An arginine projects from a helix on the surface of nitrogen regulatory protein P-II from Thermanaerothrix, with greasy side chains on one side and charged ones on another. This largely helical patch is our target, and the binder is a nanobody. All structures and binding outcomes described here come from computation, not measurement.

Target sequence: MYLVLMVVDDERFVDPLLTRWEQAGVSGVTIVESTGWARRSRKRPLALRYLYGQSGGREVLGNYTLLAIVPDEVMARRCLEEAEALIGDLDQPDTGVFAAWPLALAKGVPLRLADEG

Starting nanobody: EVQLQASGGGLVQPGGSLRLSCAASGIIVSIKVMSWYRQAPGKQREVVATIFDDGFIFYQDSVEGRFTISRDMAKNTVYLQMNSLKPEDTAVYFCNARLRGEPGVSYWGQGTQVTVSS

Predicted starting complex, target first:
Amino acid sequence: MYLVLMVVDDERFVDPLLTRWEQAGVSGVTIVESTGWARRSRKRPLALRYLYGQSGGREVLGNYTLLAIVPDEVMARRCLEEAEALIGDLDQPDTGVFAAWPLALAKGVPLRLADEG
Amino acid sequence: EVQLQASGGGLVQPGGSLRLSCAASGIIVSIKVMSWYRQAPGKQREVVATIFDDGFIFYQDSVEGRFTISRDMAKNTVYLQMNSLKPEDTAVYFCNARLRGEPGVSYWGQGTQVTVSS
């Protein structure tokens, strides 16, 4: 079991990425509204949760953190592949952050085995 | 290993149309996704449209409904049909490909200039 973390800087990619992960067999993605250290240090108020929501008319600052538990490293690497296929090179500024690590214990995870490569 | 050649740019009036082409050569059977990006002067490069190997398509909000991405598997070519062009669409357009199983690696074509002015 692996925990996958994906920080998405542009909210327009959140729904398409969730769709791509669902099609790959990922289930049970938790979505957390978040802010990064760099955005906090730009002298903007941290009380932006009331401004989060939809892009465009609100001009909100922030990002989304996606959390998923996946069955193995193969699925974790596929989550990264899907993210970069959609968003682009994550090493570029203002794109996002991806990390995955093995879990010593997991419970309550609805798993679907991905048999496509 | 994958080489991409983009073409079809030019000068058009507002409301006009252009069709960009991106021909892929090399290891094309493992291409997972092809995308069109654009970069206006002084701005960062942004994704415009993306087509995945399974047919999933993504469009940037500002072009949805006006642009159509498609592919011709026999010619290994991806197209961007751009209709109802606006001055804000003026940019250098680039095609990009990513292969299955190569995270962090992508391939870029040369840019093709699109200019929309009255």

Residues are numbered sequentially along each chain, without an antibody scheme. The arginine is target R20, and the nanobody's CDR2 loop meets it with F52, D54 and F56. Nearby, nanobody F58 covers target F13, P16 and L86. CDR3 runs along a second helical stretch of the target, including L80, E81 and E84, while CDR1 lies near target E82 and A85. Each step alters the parent sequence, meaning the best design so far, and is compared with it.

The first step is R98P+R100Y+P103R, all in CDR3, and what happens to predicted binding is that it falls sharply. In the parent, R98 forms a salt bridge with target E84, hydrogen-bonds to its backbone and rests against target G88. R100 grazes target E81, and P103 lies on target L80. The variant cannot be placed reliably, so its contacts are unknown. Proline cannot supply arginine's charge or hydrogen bonds, but this step cannot assign the loss to any one change. The parent stays.

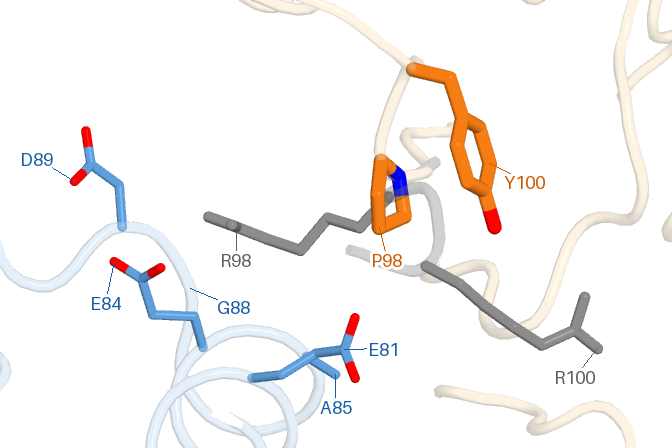
R98P and R100Y near target E81, E84, A85, G88 and D89, with old side chains gray, new ones orange and target residues blue. These views use one predicted model apiece and draw its polar contacts as dashes; only those that persist from model to model count as bonds in the text.

Next comes V29S, in CDR1, and the predicted outcome is a gain of affinity. Neither valine nor serine keeps up any contact with the target, so the contacts do not explain the gain. V29S enters the parent sequence.

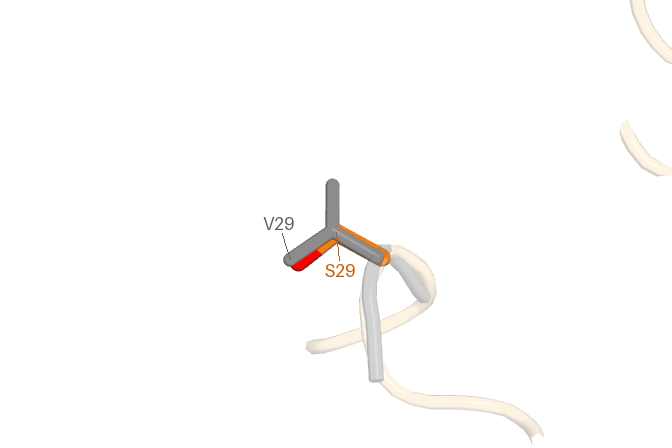
V29S, with no target residue close enough to draw.

P103L is expected to weaken binding greatly. The CDR3 proline lies against target L80, and with leucine there is no dependable model of the complex. Leucine is also hydrophobic, so greasiness alone seems insufficient. Proline's ring restricts the backbone, which may hold the loop in a shape that fits this helix. P103 is kept.

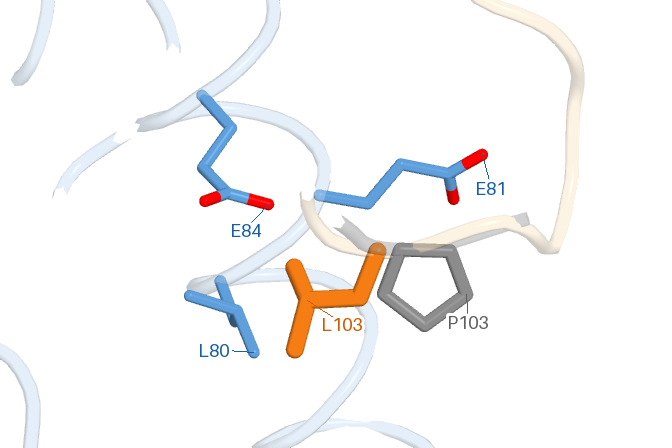
P103L beside target L80, E81 and E84.

With F56I, in CDR2, predicted binding drops steeply. The phenylalanine ring spreads over target P16, T19 and R20, whereas the isoleucine variant finds no convincing position. A flat aromatic face can lie against both a proline ring and the long side chain of arginine, and a shorter, branched residue probably cannot cover that surface. The change is discarded.

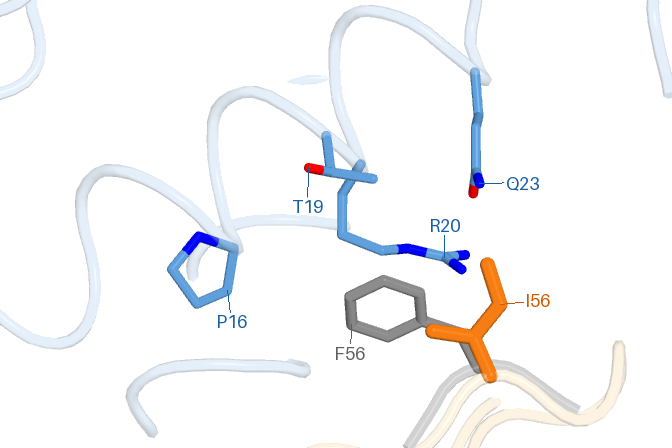
F56I beside target P16, T19, R20 and Q23.

For F52Y, the prediction is a large loss of affinity. F52, in CDR2, sits among target R20, A85 and L86, linking the two helical stretches. Tyrosine adds only a hydroxyl, yet the bound arrangement becomes uncertain. The likely reading is that this space has no room, or no hydrogen-bonding partner, for a polar tip. The parent keeps F52.

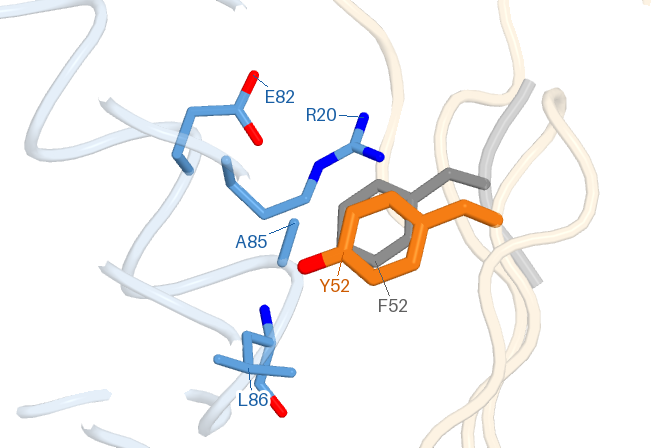
F52Y among target R20, E82, A85 and L86.

R98M is expected to weaken binding severely. This time the CDR3 arginine changes alone, giving up its salt bridge to target E84 and its hydrogen bond to that residue's backbone. No trustworthy complex emerges. Methionine keeps a long, flexible chain, which suggests that what matters is arginine's charged, hydrogen-bonding end. R98 stays.

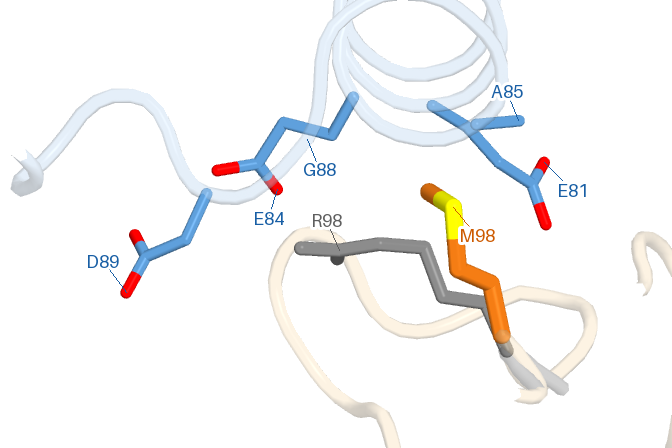
R98M near target E81, E84, A85, G88 and D89.

What happens with F56Y is that predicted binding stays about where it was. Tyrosine still lies against target T19 and R20, although the contact with target P16 drops out. Compare this with F56I and F52Y: position 56 seems to need a ring, but it accepts the hydroxyl that position 52 does not. With no clear gain, the parent is unchanged.

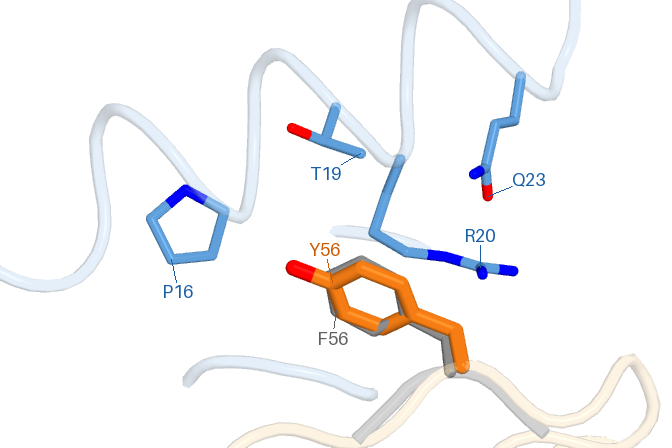
F56Y beside target P16, T19, R20 and Q23.

The step to V33A, in CDR1, brings a predicted gain of affinity. Valine presses against target A85, while alanine only brushes it, and nanobody R98 now settles against A85. Trimming the side chain may make room for the arginine to lie closer to the helix. Losing a contact can pay when a neighbor uses the space. V33A is carried forward.

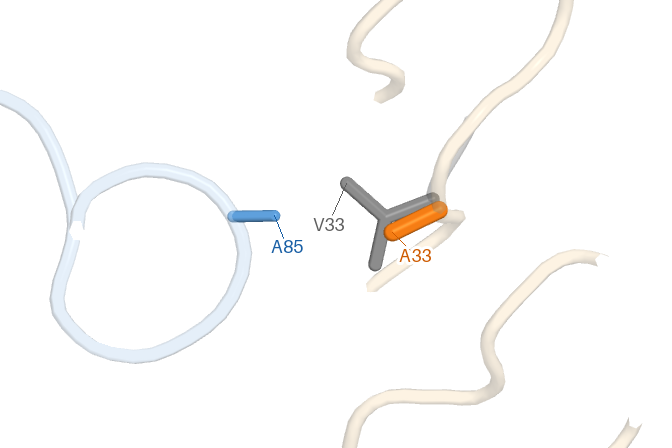
V33A beside target A85.

R98N is expected to weaken binding substantially. The parent's arginine now rests on target E84 and A85 as well as making its polar bonds to E84, and the asparagine variant has no well-defined placement. Asparagine can donate hydrogen bonds but is short and neutral. Taken with R98M, this suggests that the position needs both reach and positive charge. R98 is retained.

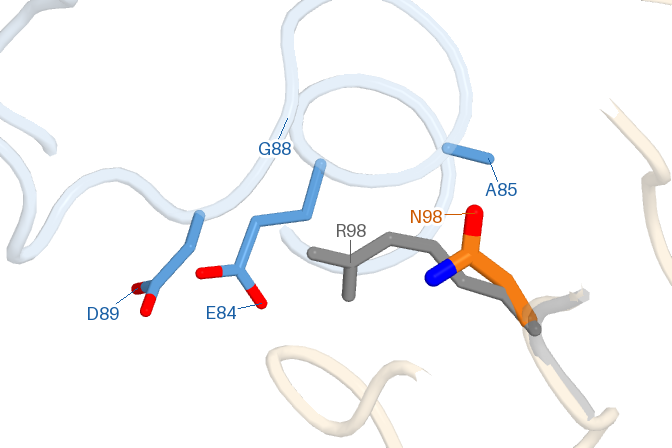
R98N near target E84, A85, G88 and D89.

With L99W, predicted binding goes down a long way. This CDR3 leucine only skims target E81, and the tryptophan variant cannot be positioned with confidence. So light a contact does not account for the loss, though the bulky ring might disturb the loop itself. The parent keeps leucine.

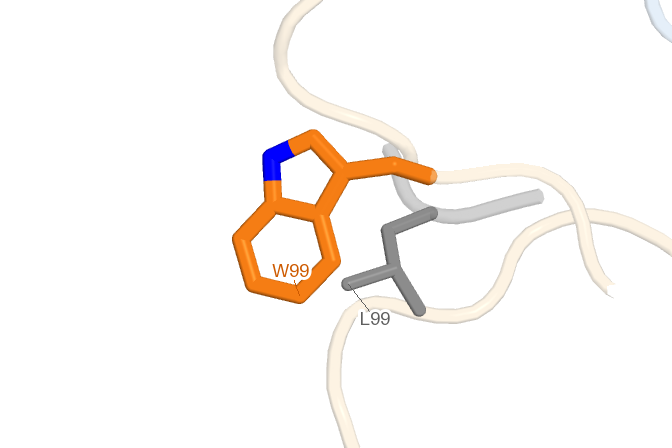
L99W, with no target residue close enough to draw.

For S35M+D54T+E102K, the predicted outcome is a large loss of affinity. In the parent, S35 in CDR1 lightly touches target A85, D54 in CDR2 forms a salt bridge with target R20, and E102 in CDR3 brushes target E81. The variant gives no reliable complex. Removing the salt bridge is a plausible cause, but the added bulk at 35 and the charge reversal at 102 could also contribute. None of the changes is kept.

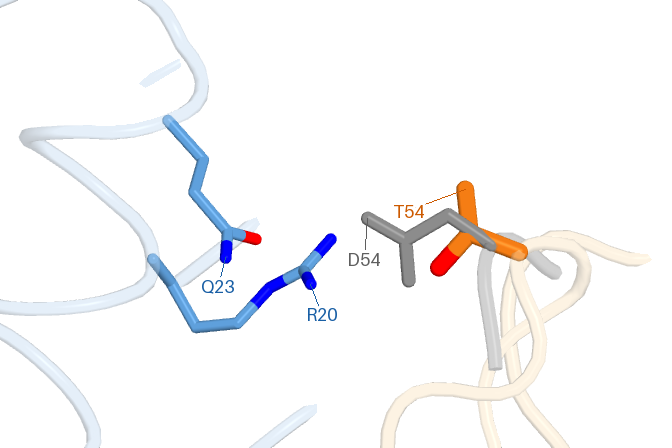
D54T near target R20 and Q23.

D54G is expected to weaken binding markedly. Here the aspartate is removed by itself, and again the nanobody has no settled position on the target. Glycine may also loosen the loop, but it shares with threonine the lack of a negative charge. That points to the salt bridge with target R20 as important. D54 remains.

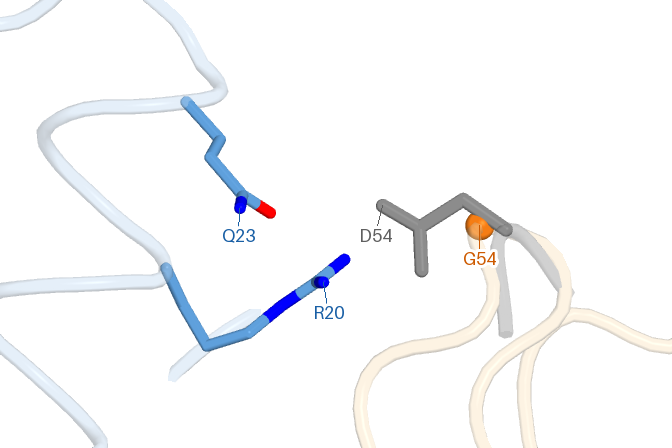
D54G near target R20 and Q23.

What happens with S106G is that predicted binding falls heavily. This CDR3 serine has no lasting contact with the target, and the glycine variant yields no credible complex, so the contacts offer no explanation. Extra flexibility near the base of the loop is one possibility. The parent stands.

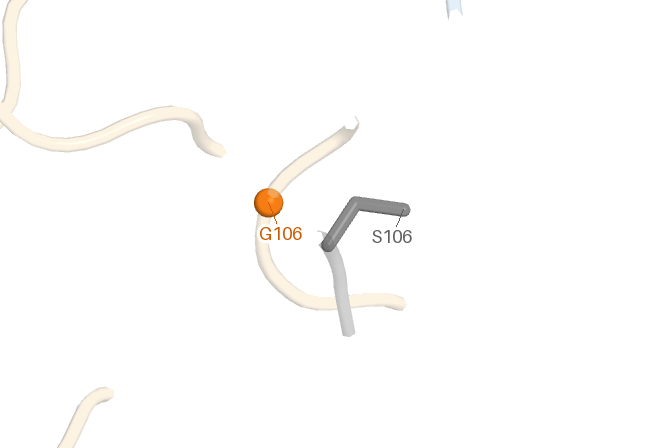
S106G, with no target residue close enough to draw.

For G101S, the prediction is a steep loss of affinity. G101, in CDR3, hydrogen-bonds through its backbone to target E81, and with serine the binding geometry is unresolved. Serine has the same backbone groups, so the trouble may be that a side chain crowds the approach, or that the turn needs angles that only glycine adopts easily. G101 is kept.

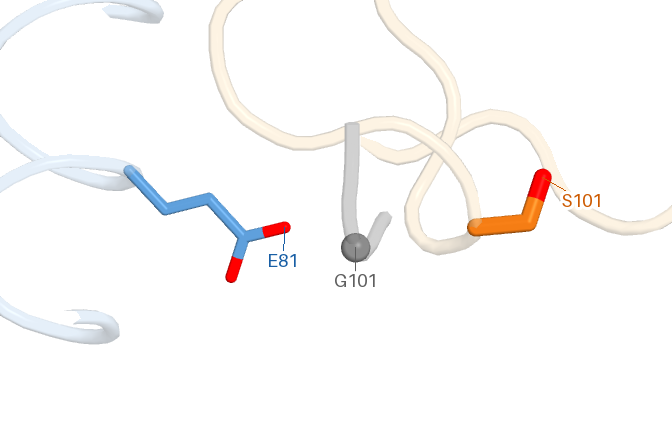
G101S beside target E81.

D53N+L99I+G101A is expected to weaken binding greatly. In the parent, D53 in CDR2 grazes target R20, L99 grazes target E81, and G101 makes its backbone hydrogen bond to E81. The variant cannot be modelled dependably on the target. The changes look conservative, and their effects cannot be separated, though the result agrees with the idea that position 101 tolerates no side chain. The parent is unchanged.

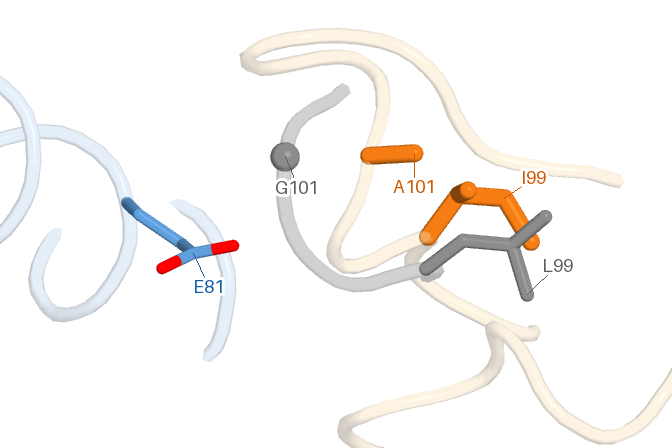
G101A and L99I near target E81.

With K32A+F56W+F58W, predicted binding goes up. K32, in CDR1, forms a salt bridge with target E82 but also sits close to the like charges of target R20 and R78. Alanine gives up both the attraction and the repulsion. Nanobody R100 now lies against target R78 and comes near those same positive charges, so repulsion is not simply eliminated. In CDR2, W56 covers target P16, T19 and R20, and W58 covers target F13, P16 and L86, just as the phenylalanines did. Broader rings or the rearranged charges could each help, and this step cannot say which. All three changes join the parent sequence.

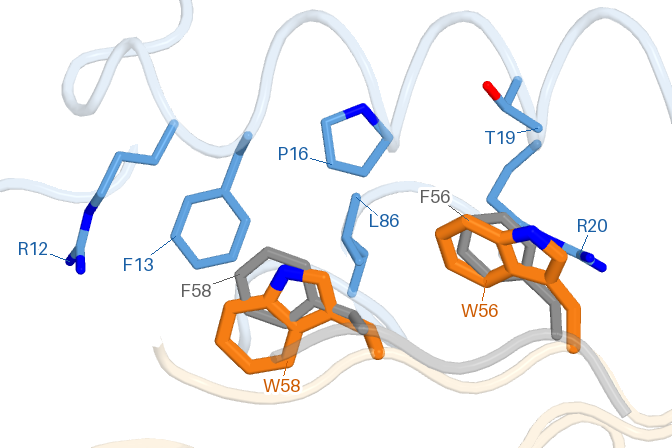
F56W and F58W against target R12, F13, P16, T19, R20 and L86.

For the reversal W56F, the predicted outcome is essentially no change in affinity. Phenylalanine keeps the contacts with target T19 and R20 and loses the one with target P16. This suggests that the previous gain owes little to W56 and comes from K32A, F58W or the two together. The parent keeps W56.

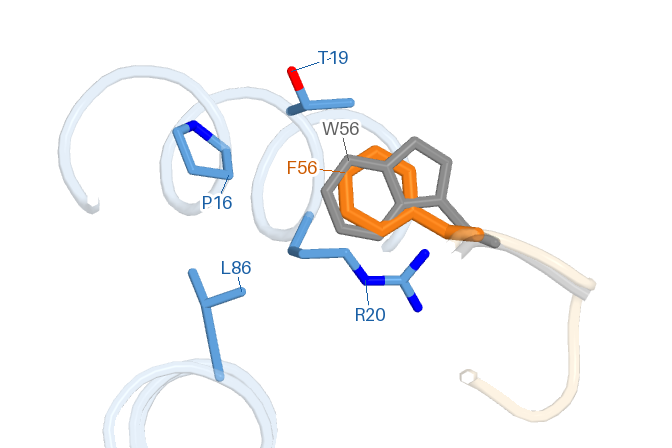
W56F beside target P16, T19, R20 and L86.

T50Q is expected to weaken binding sharply. T50, in CDR2, hydrogen-bonds to the backbone of target A85, and the glutamine variant has no secure placement. Glutamine can make hydrogen bonds too, but its greater length probably overshoots a partner that is fixed in the backbone. T50 stays.

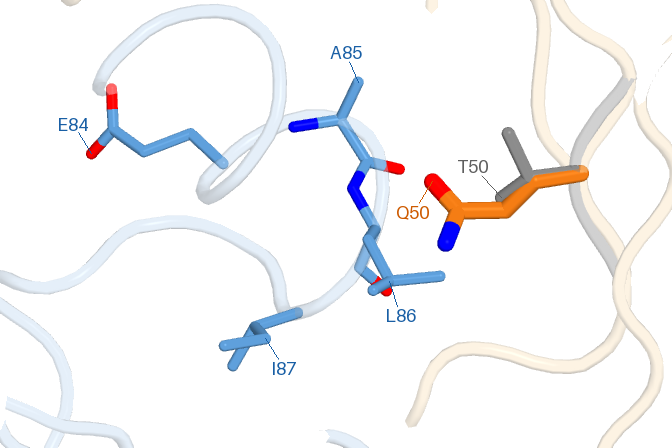
T50Q near target E84, A85, L86 and I87.

The best design overall carries V29S+K32A+V33A+F56W+F58W. It is predicted to bind far better than the starting nanobody, although confidence in its modelled interface is only moderate.

Final nanobody: EVQLQASGGGLVQPGGSLRLSCAASGIISSIAAMSWYRQAPGKQREVVATIFDDGWIWYQDSVEGRFTISRDMAKNTVYLQMNSLKPEDTAVYFCNARLRGEPGVSYWGQGTQVTVSS

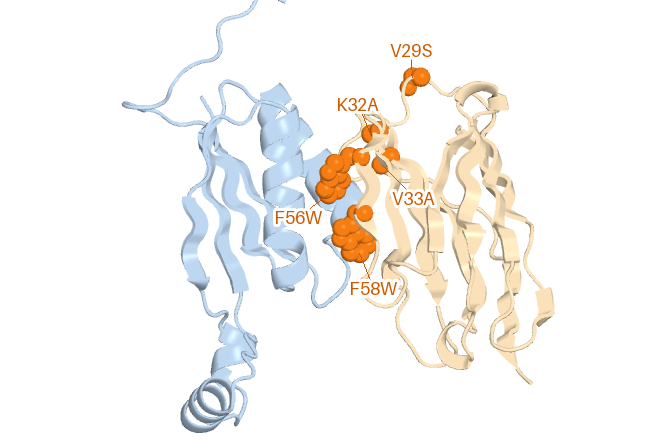
The final complex, with the target pale blue, the nanobody pale orange and side chains that differ from the start as orange spheres.

What the predictions favor for this target is an aromatic CDR2 surface supported by well-placed charges. Around target R20, they favor phenylalanine at nanobody position 52, aspartate at 54 and an aromatic ring at 56, where phenylalanine, tyrosine and tryptophan serve about equally. An aromatic residue at 58 covers target F13, P16 and L86, with framework V47 also touching F13.

Along the other helical stretch, they favor arginine at nanobody position 98 for target E84, a short hydrogen-bonding threonine at 50 and a small residue at 33 beside target A85. CDR3 fares best with glycine at 101 and proline at 103. In the final model, the backbones of G101 and G104 hydrogen-bond to target E81 and E84 respectively, and R100 forms salt bridges with target E81 and E82.

The changes to avoid are a hydroxyl on the ring at 52, loss of the ring at 56, a longer side chain at 50, and loss of charge at 54 or 98. CDR3 calls for particular care, since even changes at 99 and 106, which touch the target lightly or not at all, bring large predicted losses.